The binder, a helical minibinder of 63 residues, covers a mostly helical face of a LuxR-family two-component transcriptional regulator from Nitrolancea hollandica Lb, along with the neighbouring loops. All structures and binding effects described here are computed, and none is measured.

Target sequence: MNTSSSPPAEISPARLVIVDDHALVREGLRSMLEAEPDLHIAGEAANGREAIELCRRLRPDVVLMDLRMPVMDGIAATRRIKAEYPSTHVIILTIRDSPDYLTEAREAGADAYLLKEVSHQEIAATIRHVLQRQPVRQQWRL

Starting binder: MSIKEQLEKAIKDYERFKKRYERFAEKVAESGEDDERVQAVLANFKEMLEDKEELIEELKKQL

Computed backbone of the complex, before any changes:
Amino acid sequence: MNTSSSPPAEISPARLVIVDDHALVREGLRSMLEAEPDLHIAGEAANGREAIELCRRLRPDVVLMDLRMPVMDGIAATRRIKAEYPSTHVIILTIRDSPDYLTEAREAGADAYLLKEVSHQEIAATIRHVLQRQPVRQQWRL
Amino acid sequence: MSIKEQLEKAIKDYERFKKRYERFAEKVAESGEDDERVQAVLANFKEMLEDKEELIEELKKQL
Repeated sequence: MNTSSSPPAEISPARLVIVDDHALVREGLRSMLEAEPDLHIAGEAANGREAIELCRRLRPDVVLMDLRMPVMDGIAATRRIKAEYPSTHVIILTIRDSPDYLTEAREAGADAYLLKEVSHQEIAATIRHVLQRQPVRQQWRL
Repeated sequence: MSIKEQLEKAIKDYERFKKRYERFAEKVAESGEDDERVQAVLANFKEMLEDKEELIEELKKQL
């Protein structure tokens, strides 16, 4: 029996879930983020309850979480997700900046907090940062 | 990769995402939606296309 085959060379995309109660917001974010070959939108949810269910089924790498949603808001969802799926990273992505929300998000365990107005490049960079996909092991000696 | 090859990839990428942008912008316009969240995402998407367009123009200058 020969088990010495080469390891797979391809890198799997990060699996993302978008959580926002507005369908056009989810569609726009999906369309922009699909430009990044290392990112894949694995699912979408319209509220925090659905987000938790998707985390159970999909075990995503990152959740992009809006704060204000019906049924269950993003702070409550973040707290539950981090408690039950600590390997899943949560990035809060919201339209408004509020010191109270920032504090609550941090205390709930959110890995980052961004405004929806930031560029797609910054959103993608933040996703990569929380996943530690930066090439930290490359050293340049010139 | 040569500048010509980089340019060909950049144009193909731009055309793909321009079509996606136009479809999304049309849906936003048809909805009559002026929600701040939707408008922020639409503007971000447009900026992405403008960045891709600038890259194409820069690559053309290097030919």

The covered surface includes the nonpolar L24, L29 and M32, an acidic cluster of D20, D21 and D66, and the stretch from K116 to H120. Names such as M32 always denote target residues, and binder residues are given by position. The reference is the best design so far, initially the starting binder.

## Round 1

The mutations are R to K at position 20, E to R at 36 and M to S at 48. The original residues pair with E34, contact I95 and R96, and rest on M32 and H120, respectively. Following these changes, the predicted complex is more stable, and all three carry forward. Lysine keeps the E34 salt bridge, arginine sits near the like-charged R96, and serine hydrogen-bonds to the backbone and side chain of H120. Those bonds may help, but no mutation is isolated.

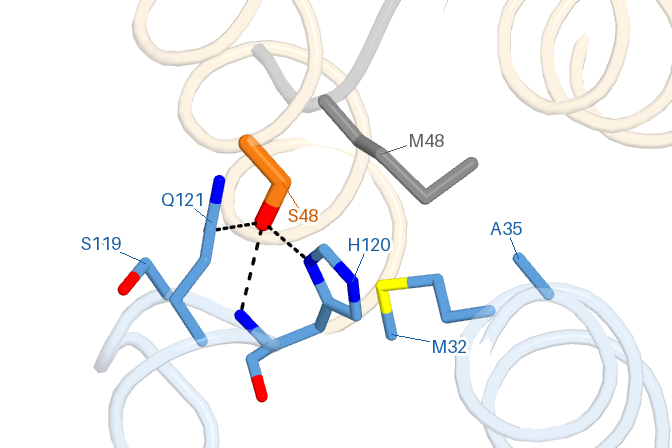
M to S at position 48 near M32 and H120, with the old side chain gray, the new one orange and target residues blue. These views use one predicted model apiece and draw its polar contacts as dashes; only those that persist from model to model count as bonds in the text.

## Round 2

This round combines F to I at position 17, D to V at 35 and V to I at 38. The phenylalanine contacts M32, A35 and H120; the other two touch H22, and the valine also L24. For this combination, predicted binding is far lower. No reliable placement emerges, so contacts cannot identify the cause.

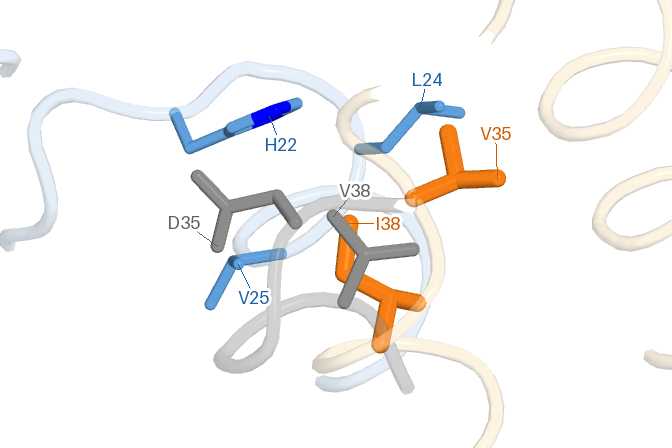
V to I at position 38 and D to V at 35, overlaid on the earlier design's pose near H22, L24 and V25.

## Round 3

F to W at position 45 replaces a ring lying against S31 and M32. In this variant, the modelled association is weaker than in the reference. Tryptophan keeps both partners, but position 17 loses A35, suggesting that the larger ring disturbs nearby packing.

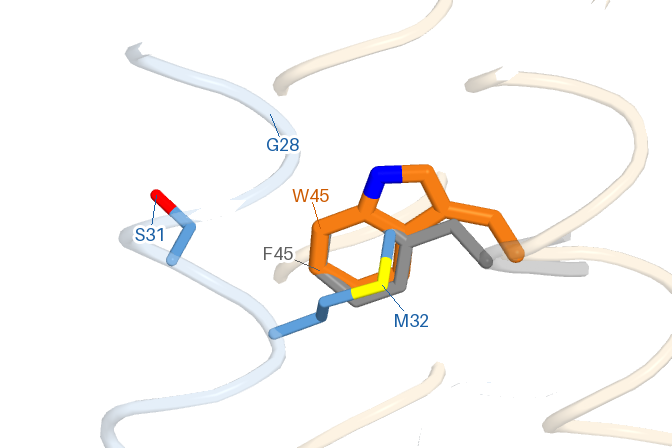
F to W at position 45 beside G28, S31 and M32.

## Round 4

F to Y at position 17 adds a hydroxyl to the ring contacting M32, A35 and H120. The mutation probably impairs binding. Tyrosine retains these partners and hydrogen-bonds to H120, so the contacts leave the decline unexplained.

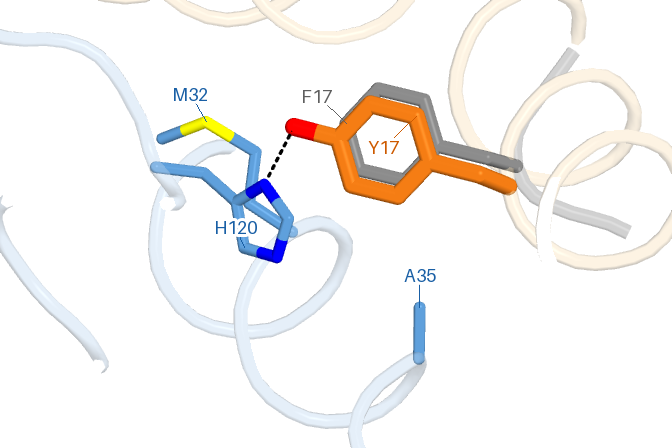
F to Y at position 17 beside M32, A35 and H120.

## Round 5

The mutations are R to S at position 16, F to A at 17 and A to E at 40. The arginine hydrogen-bonds to the A35 backbone, the phenylalanine covers M32, A35 and H120, and the alanine meets E117. Following these mutations, the computed complex is much less stable. Position 16 disengages, 17 only grazes A35, and 48 loses its H120 hydrogen bonds. Lost packing and an acid placed near E117 may both contribute.

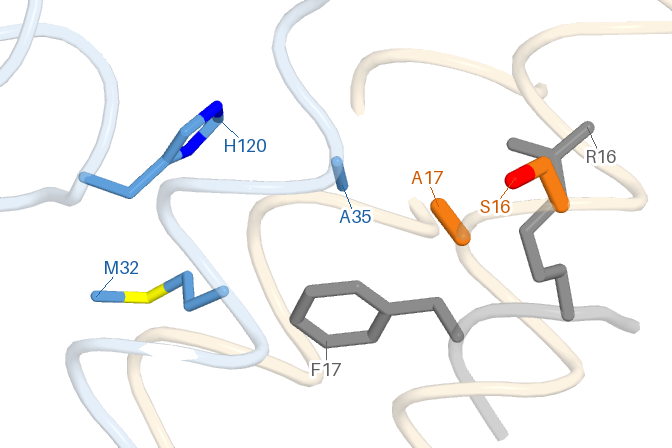
F to A at position 17 and R to S at 16, near M32, A35 and H120.

## Round 6

R to K at position 37 alters the residue that forms salt bridges with D20, D21 and D66 and touches H22 and I95. For this mutation, predicted binding is far higher, and the variant becomes the reference. Lysine keeps those partners and adds K116, while position 36 gains I95. Its compact charged tip may fit the acidic cluster better than arginine's broad guanidinium.

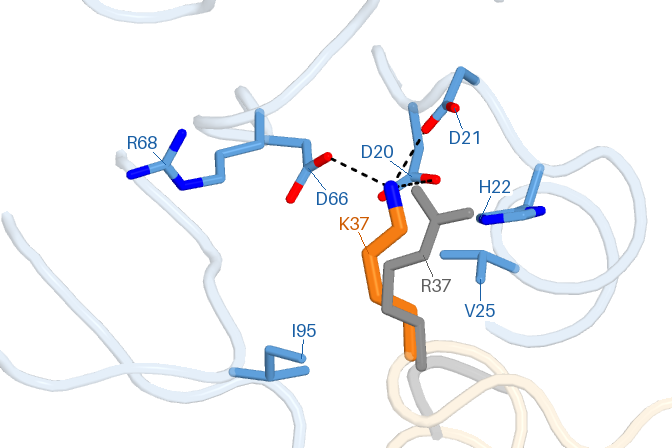
R to K at position 37 among D20, D21, H22, D66 and I95.

## Round 7

This round combines K to R at position 20, F to L at 24 and K to Y at 37. The outgoing residues brush S31 and E34, cover L24 and G28, and engage the acidic cluster, respectively. In this variant, the modelled association is far weaker than in the reference. Its placement is uncertain; losing the charge at 37 is a plausible cause, not isolated here.

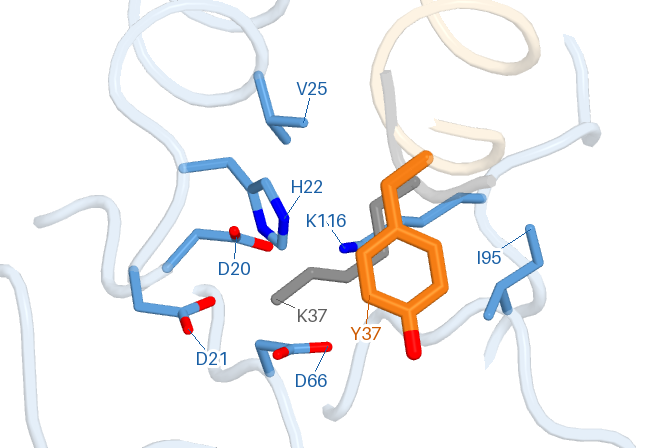
K to Y at position 37 with D20, D21 and D66.

## Round 8

R to A at position 36 removes a side chain resting on I95 near R96. The mutation probably makes little difference to binding, and the reference stands. Alanine scarcely reaches I95, so lost packing may offset relief from repulsion, or both may be minor.

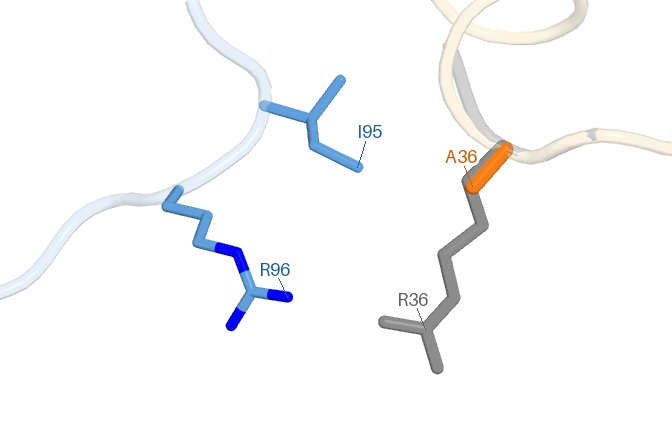
R to A at position 36 beside I95 and R96.

## Round 9

The mutations are K to E at position 27, V to L at 28 and V to L at 38. The lysine pairs with E27, position 28 has no lasting contact, and 38 touches L24. Following these changes, the predicted complex is much less stable. Glutamate now faces the like-charged E27. Leucine at 38 reaches H22 and V25 as well, but positions 33, 35 and 41 lose contacts. Repulsion and crowding are both plausible.

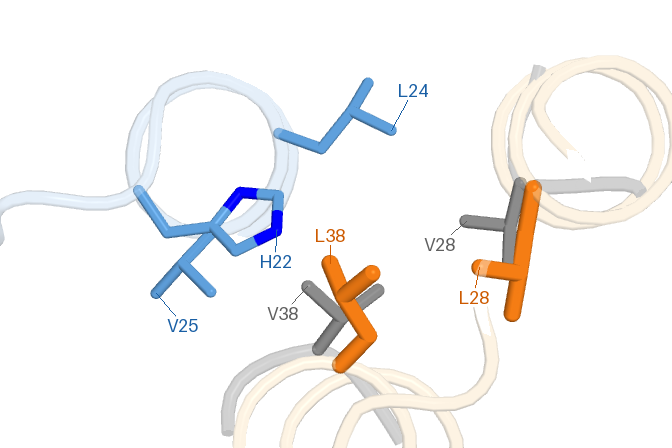
V to L at positions 38 and 28, with H22, L24 and V25.

## Round 10

This round combines F to L at position 24, E to Q at 47 and D to G at 51. The ring covers L24 and G28, while both acids skim S119 and its neighbours. For this combination, computed binding is lower. Leucine trades L24 for E27, glutamine rests on S119, and glycine makes no lasting contact. The missing ring or glycine's low helix propensity could be responsible.

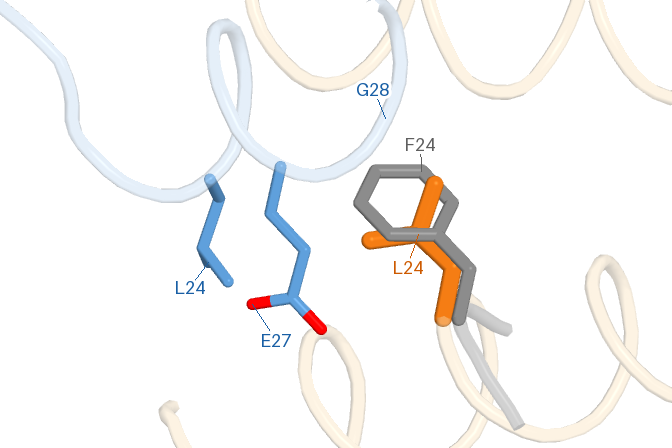
F to L at position 24 beside L24, E27 and G28.

## Round 11

K to Y at position 37, now alone, replaces the partner of D20, D21 and D66. In this variant, the predicted association is far weaker than in the reference. Tyrosine contacts only I95, apparently leaving the cluster without a countercharge. This mutation could by itself account for the decline in round 7.

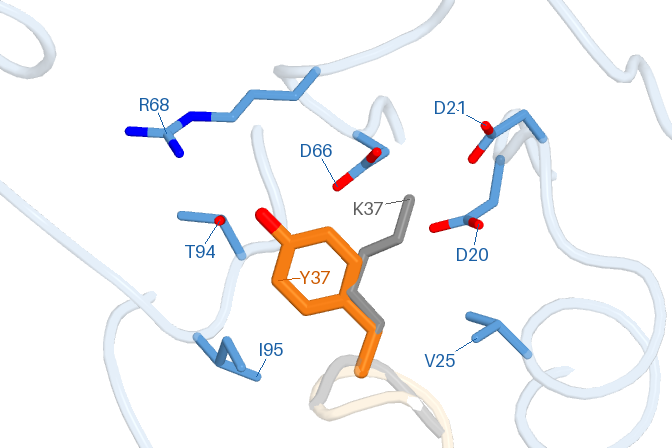
K to Y at position 37 near D20, D21, D66 and I95.

## Round 12

R to E at position 36 restores the starting residue where arginine touches I95 near R96. Binding is probably about unchanged, and the reference is retained. Glutamate touches I95 without a salt bridge to R96. Together with round 8, this suggests that charge matters little here.

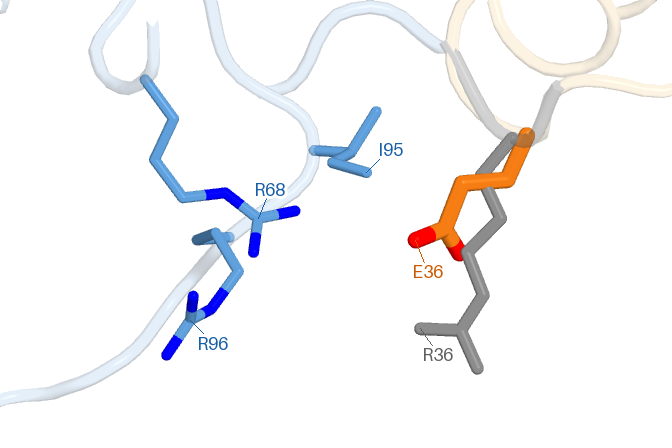
R to E at position 36 near R68, I95 and R96.

## Round 13

The mutations are K to H at position 20, K to Y at 27 and D to Q at 35. The first lysine brushes S31 and E34, the second pairs with E27, and the aspartate hydrogen-bonds to H22. Following these mutations, the modelled complex is much less stable. Histidine only grazes S31, tyrosine lies on L24 and E27 without a salt bridge, and glutamine loses the H22 bond. The lost polar interactions may explain the drop.

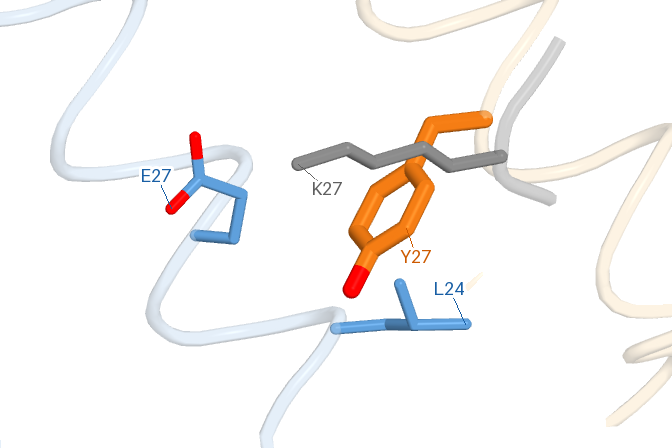
K to Y at position 27 beside L24 and E27.

## Round 14

S to Q at position 48 lengthens the residue bonded to the backbone and side chain of H120. For this mutation, predicted binding is far lower. Glutamine reaches M32 and keeps the side-chain bond, but positions 44 and 48 both lose their bonds to the H120 backbone. A longer residue probably prevents close approach.

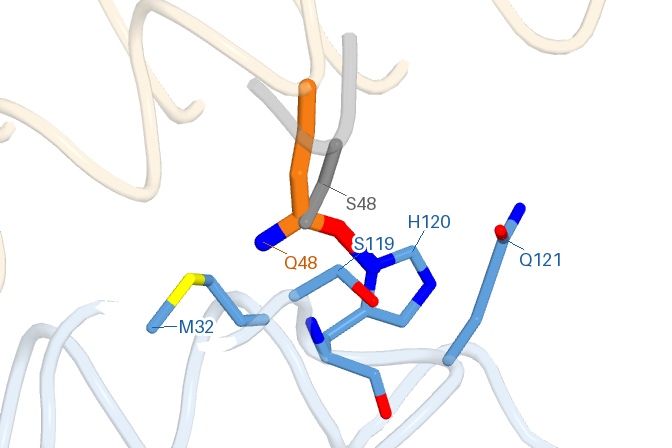
S to Q at position 48 among M32, S119, H120 and Q121.

## Round 15

This round combines K to Q at position 20, E to V at 47 and K to E at 52. The old residues lightly touch S31 and E34, E117 and S119, and H120, respectively. The modelled association is about as strong as in the reference, which stays. Glutamine bonds to the S31 backbone, valine meets S119 and glutamate grazes Q121, while position 37 loses D20 and I95. Gains and losses may cancel.

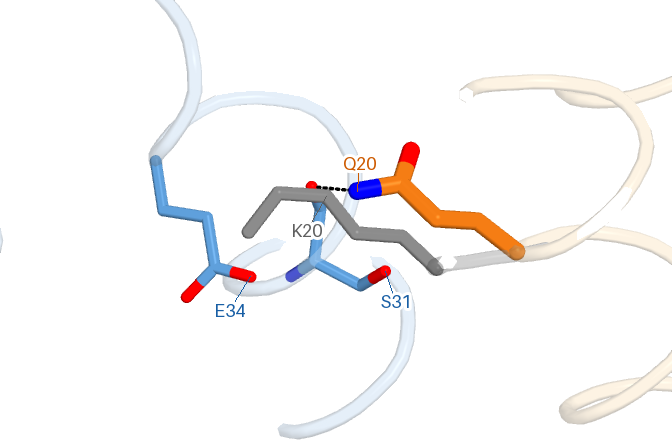
K to Q at position 20 beside S31 and E34.

## Round 16

The mutations are F to M at position 17, F to Y at 24 and D to K at 51. The first ring contacts M32, A35 and H120, the second covers L24 and G28, and the aspartate skims S119 and Q121. Together they probably improve binding, and all are kept. Methionine touches only M32, tyrosine adds a hydrogen bond to the L24 backbone, and lysine rests on Q121. Position 48 also gains a backbone bond to Q121. The added bonds may help, though the contributions cannot be separated.

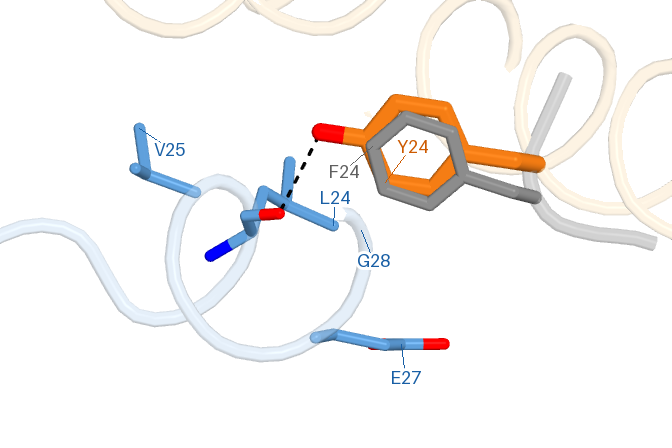
F to Y at position 24 with L24, V25, E27 and G28.

## What the predictions favor

The best design carries the mutations of rounds 1, 6 and 16 and is predicted to bind far better than the starting binder.

Final binder: MSIKEQLEKAIKDYERMKKKYERYAEKVAESGEDDRKVQAVLANFKESLEKKEELIEELKKQL

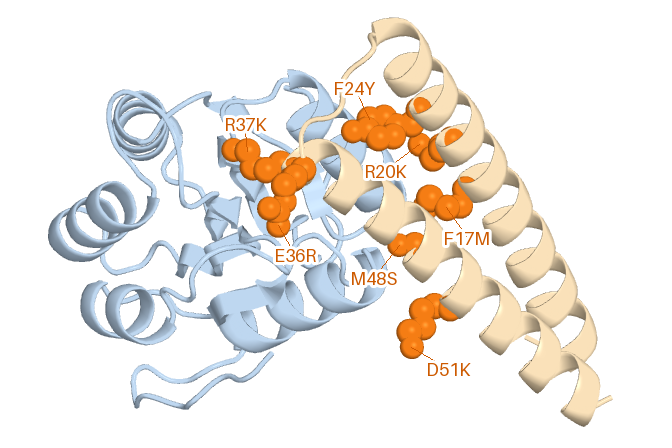
The final complex, with the target pale blue, the binder pale orange and side chains differing from the start as orange spheres.

The predictions most clearly favor lysine at position 37, facing D20, D21 and D66, and a small serine at 48, against H120. Beside the serine, the unvaried asparagine at 44 bonds to the backbone of K116, V118 and H120. Phenylalanine is preferred to tryptophan at 45, on M32, while position 36 tolerates arginine, alanine or glutamate.

Less certainly, because the evidence comes from combined mutations, the predictions favor an aromatic ring at 24 over L24 and G28, methionine or phenylalanine at 17 on M32, lysine at 27 opposite E27, and aspartate at 35 and valine at 38 near H22 and L24. They argue against tyrosine at 17 or 37, a long side chain at 48, and extra bulk at 45.